Designing a minibinder for a Phlebotomus odorant binding protein

The binder covers a mostly helical surface of an odorant binding protein from Phlebotomus sand flies, where nonpolar side chains lie among polar and charged ones. It is 80 residues long and meets this surface with three strands and a loop. All structures and effects on binding described here are computed predictions, not laboratory measurements.

Target sequence: MSKAVEKGVTYEQFLQNAKSLRKTCQPKHKVSDELADQLGKKNFPEDKNLKCYVKCFLEMAQTMKRGKINVEAAIRQIDILVPEHLRNDYKATVQACKDSFKGIKDNCEASYIFLKCSAEQNPSYEFP

Starting binder: QILKPGESATLILPDGKEFRMEVDKEAIRVYDAETGELVKEFPVPNPEILSLGQVDDIVMLNVISNGKYASYIFKLKKKN

In silico complex, binder last:
């Protein structure tokens, strides 16, 4: 608690934000709870609605836009949306996965590939 | 930093409908740009909008207020 000023989002806020994005994007793309829960288990089934749910989630969080990542902008979003103790893992993940979707034209697919790479590369990966 | 008190931005929906978002010392307010009607208000002291995410008519604001972070997720109302 000491030195909490200007530390950014708490872990509780991070989780609450992710749950709010799920509540917004999940019904928009007709994704069942069972299917959405797979992402937190690091399972990535081939489901078009689930891929577009991931696109919605990542675009709302400004991690991706139109199937692309501006790495500098994504790093700034990590400082805003990710608690301090997890930031290095998330920043390293963006660098490791920034090209994982190269050549993919479908934006939902590109977003899904990026998240799958993130699940493999980020030791702090969580997706409620 | 995107917006500080005294600053404003335009939010544009996919159909071209515009809303004016104003950041004030005591609140963030969103108005219908055509009618001037207040459509959303978030009472929050000395807000600064650090980032804004948007998918269709759904907006996420990431805000700092007196050293504390908050996120606001809302849907912009439009005429039928």
């Amino acid at each position: 608690m000491s030195k909490a000023v200007e530390k950014g989002v708490t872990y509780e806020q991070f989780l609450q934000n992710a749950k709010s994005l799920r509540k917004t994007c999940q019904p928009k793309h007709k994704v069942s709870d069972e299917l959405a829960d797979q992402l937190g288990k690091k399972n990535f089934p081939e489901d078009k609605n689930l891929k577009c749910y991931v696109k919605c989630f990542l675009e709302m969080a400004q991690t991706m836009k139109r199937g692309k990542i501006n790495v500098e902008a994504a790093i700034r979003q990590i400082d805003i949306l990710v608690p301090e103790h997890l930031r290095n893992d998330y920043k390293a993940t963006v660098q490791a996965c920034k090209d994982s979707f190269k050549g993919i034209k479908d934006n939902c697919e590109a977003s899904y590939i990026f998240l799958k790479c993130s699940a493999e590369q980020n030791p702090s990966y969580e997706f409620p | 930093q995107i917006l500080k008190p005294g600053e404003s931005a335009t939010l544009i929906l996919p159909d071209g409908k515009e809303f004016r978002m104003e950041v004030d010392k005591e609140a963030i307010r969103v108005y219908d740009a055509e009618t001037g009607e207040l459509v959303k208000e978030f009472p929050v002291p000395n807000p600064e909008i650090l980032s804004l995410g948007q998918v269709d008519d759904i907006v996420m604001l990431n805000v700092i207020s007196n050293g504390k972070y908050a996120s606001y997720i809302f849907k912009l109302k439009k005429k039928n």

Each design makes replacements in the working design, the best binder so far, and is compared with it.

Q: Binder G53 only grazes target E59, M60 and Q62. What does G53→M do?

A: It scores far below the working design. Methionine rests against all three residues, but binder L52 loses its backbone hydrogen bond to target Q62, suggesting that the bulk displaces the strand.

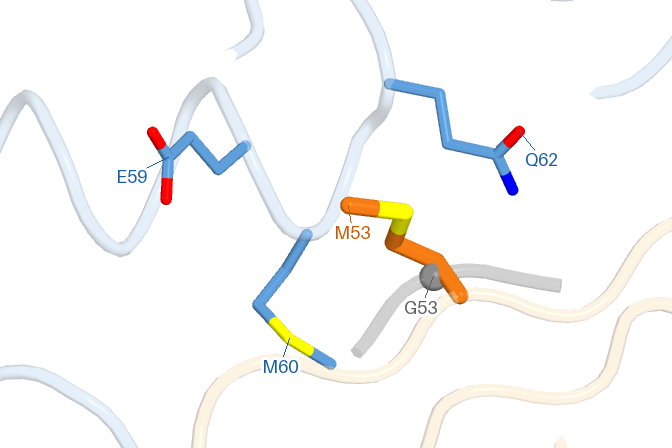
G53→M, with the old residue in gray, the new one in orange, and target E59, M60 and Q62 in blue. In every panel, a dashed line is a polar contact in that particular model; the description keeps to bonds found in a majority of the models.

Q: How does G53→T fare at the same lightly touching position?

A: Predicted affinity is far lower. Threonine contacts target M60 and hydrogen-bonds to Q62, which apparently cannot make up for losing glycine's small size or flexibility.

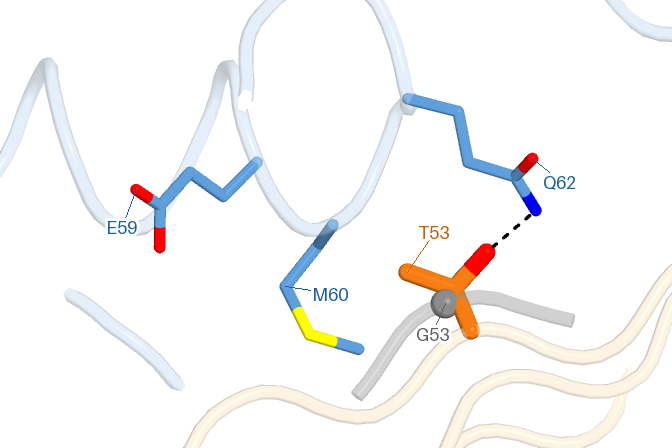
G53→T beside target E59, M60 and Q62.

Q: And what follows from G53→V?

A: This ranks far lower too. Valine meets target M60 and Q62, while binder L52 loses its backbone bond and binder M60 leaves target L21. There seems to be little room for a side chain, and glycine stays.

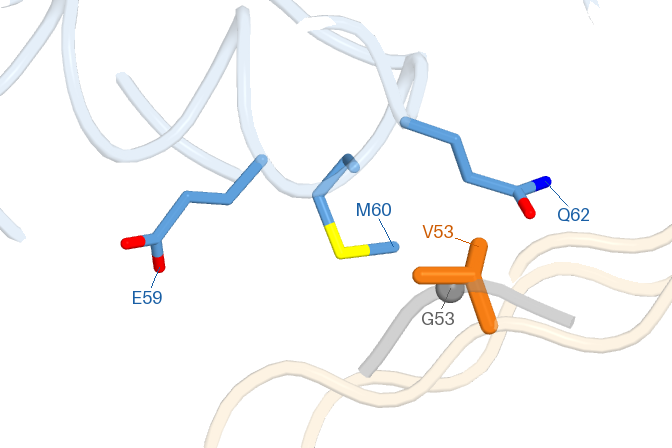
G53→V beside target E59, M60 and Q62.

Q: Binder D56 forms a salt bridge with target K28, while binder Y69 touches target G8, V9 and I80 and has a backbone hydrogen bond with Q13. What about D56→E with Y69→E?

A: The pair scores far below the working design. No reliable bound arrangement emerges, so contacts cannot explain the drop or assign it to either replacement.

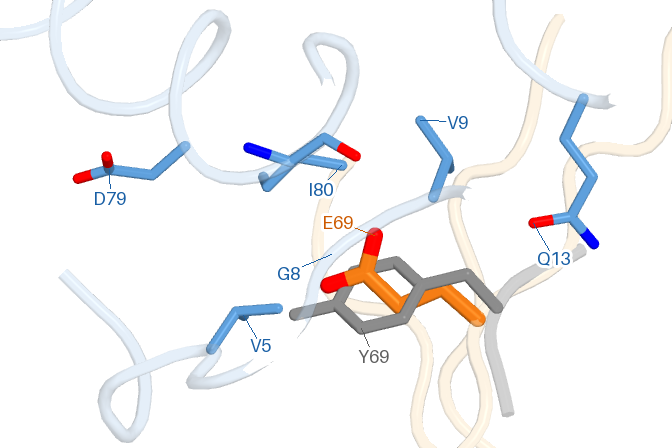
Y69→E near target G8, V9, Q13 and I80.

Q: Binder V55 sits against target C56, E59 and M60, and binder I73 against target S20 and L21. How does V55→L with I73→S compare?

A: It ranks far lower, and the binder's placement is uncertain. Crowding at 55 or lost nonpolar contact at 73 could be responsible.

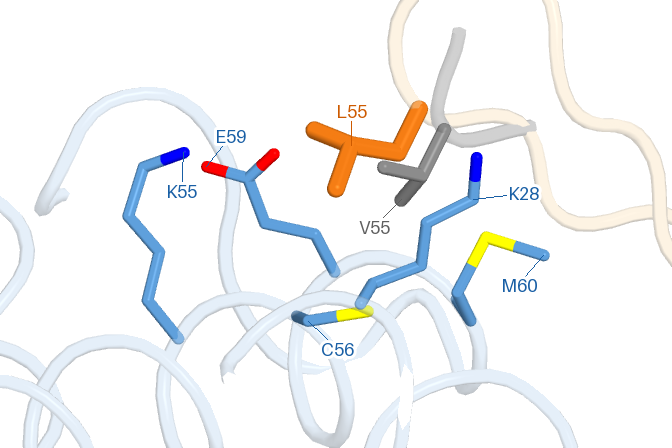
V55→L near target K28, C56, E59 and M60.

Q: Binder N62 lies against target I80 and L81. What happens when N62→I accompanies V55→A, at the position facing target C56, E59 and M60?

A: Predicted affinity is about the same, and neither is kept. Isoleucine retains both neighbors, alanine loses target E59, and binder D56, D57 and I58 gain contacts with target K28. Gains and losses may cancel.

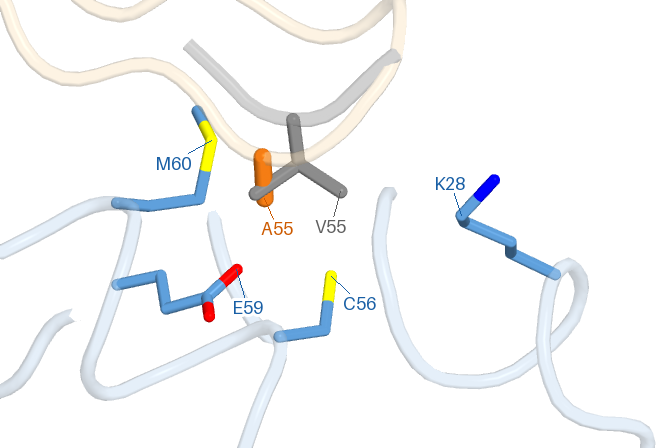
V55→A near target K28, C56, E59 and M60.

Q: Y69→F removes the hydroxyl from the binder ring that touches target G8, V9 and I80. Does it matter?

A: The design ranks about level, so tyrosine stays. Phenylalanine trades contact with target I80 for Q13 and keeps the backbone bond, suggesting that the hydroxyl is dispensable.

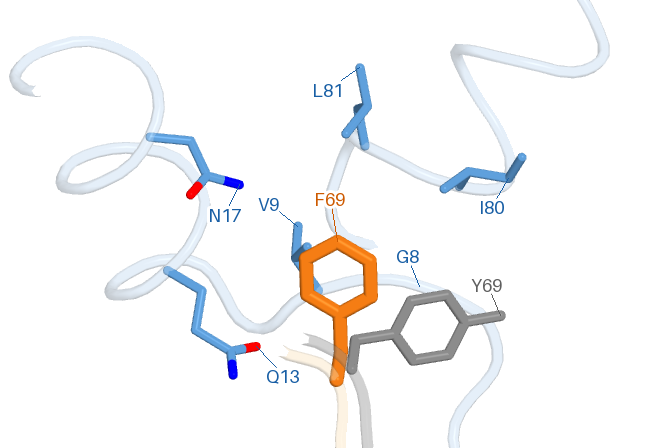
Y69→F near target G8, V9, Q13 and I80.

Q: What if Y69→D puts a short acid in place of that ring?

A: It scores below the working design. Aspartate still touches target G8 and V9 and bonds to the V9 backbone, but loses I80 and Q13. The ring's broad surface probably suits this patch better.

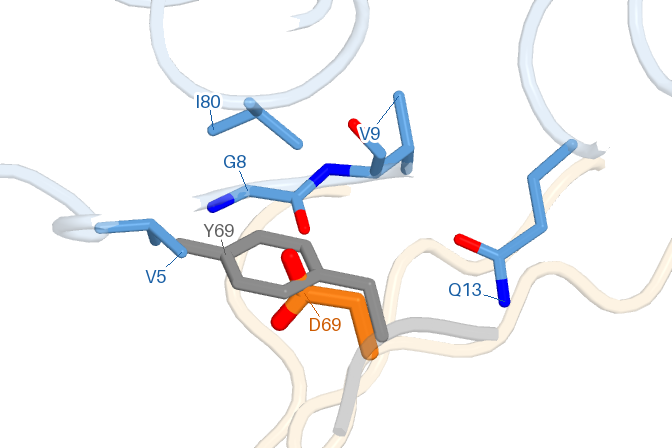
Y69→D near target G8, V9, Q13 and I80.

Q: Binder S51 hydrogen-bonds to target Q62 and Q77. What comes of combining S51→R with Y69→D?

A: Predicted affinity is far lower, with no dependable model of the complex. The drop exceeds that for Y69→D alone, so the long, charged arginine probably adds a penalty.

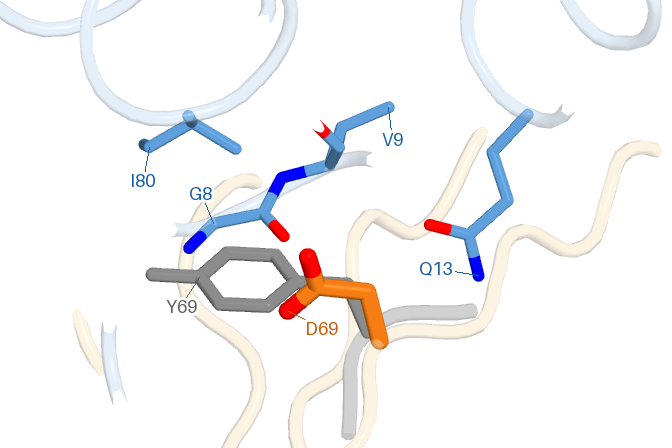
Y69→D laid onto the working design's pose, near target G8, V9, Q13 and I80.

Q: Binder L52 has a backbone hydrogen bond to target Q62. Where does L52→V rank?

A: It roughly ties with the working design and is not adopted. The bond persists, plausibly because it does not depend on the side chain.

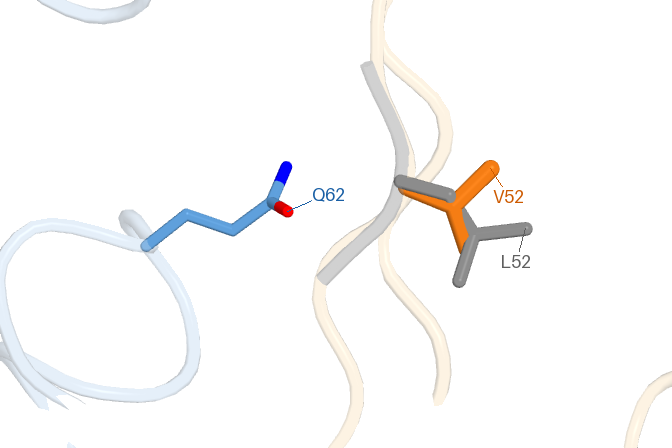
L52→V beside target Q62.

Q: With S51→N, an amide replaces the binder hydroxyl that bonds to target Q62 and Q77. What is the effect?

A: The design ranks lower. Asparagine touches both glutamines but bonds only to Q77, so a larger polar group may fit awkwardly here.

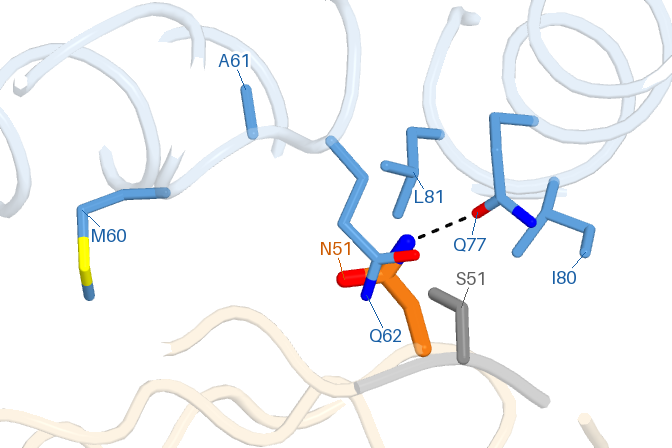
S51→N near target Q62, Q77, I80 and L81.

Q: With S51→V, a branched nonpolar residue replaces that same serine. How does it compare?

A: It scores above the working design and takes its place. Valine gives up serine's hydrogen bonds and nestles against target Q77, I80 and L81, probably covering nonpolar surface better. Binder Q1, I2 and I49 also gain contacts with target Q62, Q77 and I80, respectively.

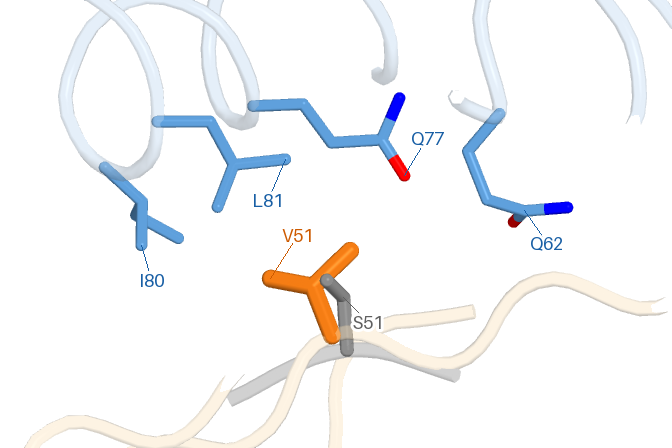
S51→V near target Q62, Q77, I80 and L81.

Q: Binder L52 now only brushes target Q62, while binder V55 still meets target C56, E59 and M60. What do L52→I and V55→S do together?

A: Predicted affinity is higher, and both carry forward. Isoleucine remains peripheral, while serine keeps valine's neighbors and hydrogen-bonds to target E59. Binder Q54 gains a backbone-to-backbone bond with that glutamate, though binder Q1 loses its bond to target Q62. The new bonds may explain the gain, but neither replacement is tested alone.

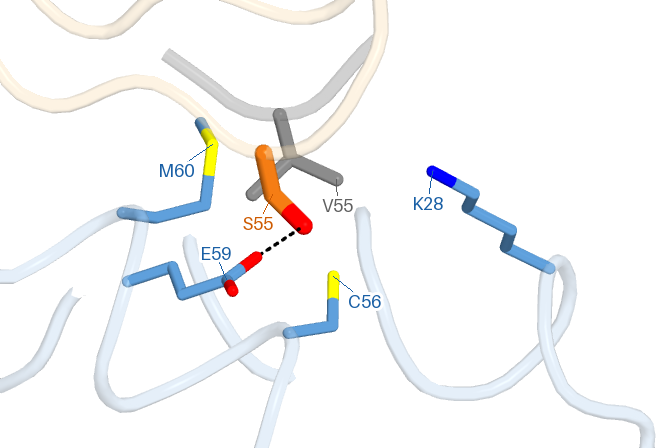
V55→S near target K28, C56, E59 and M60.

Q: Binder I58 rests on target T24 and M60. What does I58→D bring?

A: It ranks higher and joins the working design. Aspartate keeps both contacts and adds a salt bridge with target K28, a charge pairing that likely helps. Binder S55 also gains a backbone bond to that lysine, and binder L50 meets target I80, while binder I2 leaves target Q77.

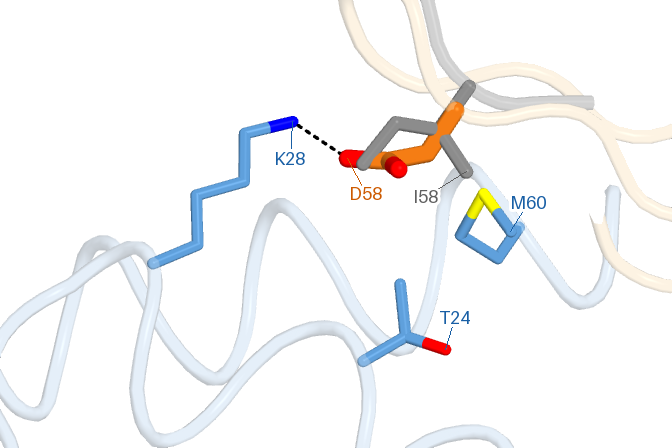
I58→D near target T24, K28 and M60.

Q: Binder S55 now bonds to target K28 and E59 and also touches C56 and M60. How does S55→P fare?

A: It scores far below the working design. Proline still touches target E59 and M60, but loses C56 and both hydrogen bonds. Its missing hydroxyl and constrained backbone probably cost more than is gained elsewhere, including a salt bridge from binder D57 to target K28.

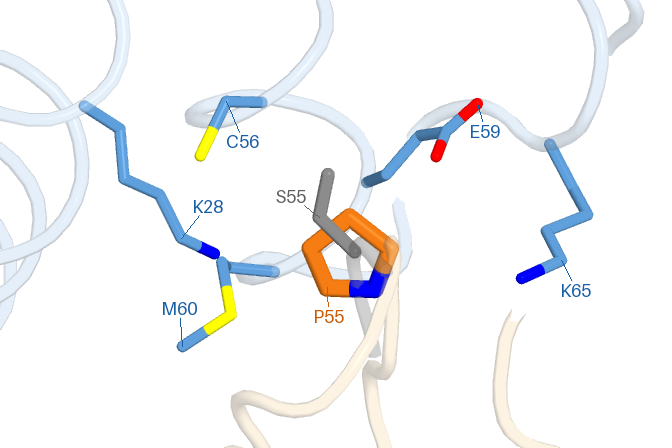
S55→P near target K28, C56, E59 and M60.

Q: Binder I52 scarcely reaches target Q62, and binder I73 touches target S20. What results from I52→E with I73→M?

A: Predicted affinity is lower, so neither is kept. Glutamate stays peripheral and methionine spreads over target S20, L21, T24 and M60. Binder I2 regains target Q77, while binder L50 loses target I80. These contacts do not clearly explain the decline.

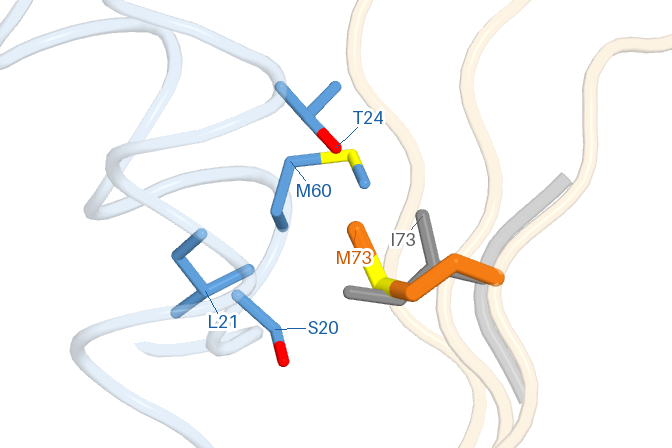
I73→M near target S20, L21, T24 and M60.

The best design overall carries S51→V, L52→I, V55→S and I58→D. It ranks far higher than the starting binder, and its interface is predicted with confidence.

Final binder: QILKPGESATLILPDGKEFRMEVDKEAIRVYDAETGELVKEFPVPNPEILVIGQSDDDVMLNVISNGKYASYIFKLKKKN

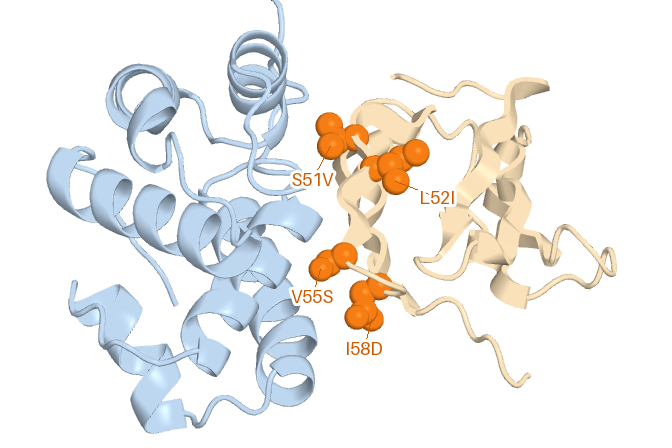
The final complex, with the target in pale blue, the binder in pale orange and the replaced side chains as orange spheres.

Against this target, the predictions favor a compact nonpolar side chain at binder position 51, covering target I80 and L81 alongside binder L50 and N62. They favor glycine at 53 and a small residue at 55, where serine can bond to target E59. Aspartates at binder 56 and 58 pair with target K28. An aromatic ring at 69 lies against target V9 and Q13, while binder M60, S71 and I73 cover the helix bearing target N17, S20 and L21. Binder position 52 accepts leucine, valine or isoleucine.

The predictions disfavor added bulk at binder 53, proline at 55, larger polar residues at 51 and an acid in place of the ring at 69, even when such replacements make new contacts.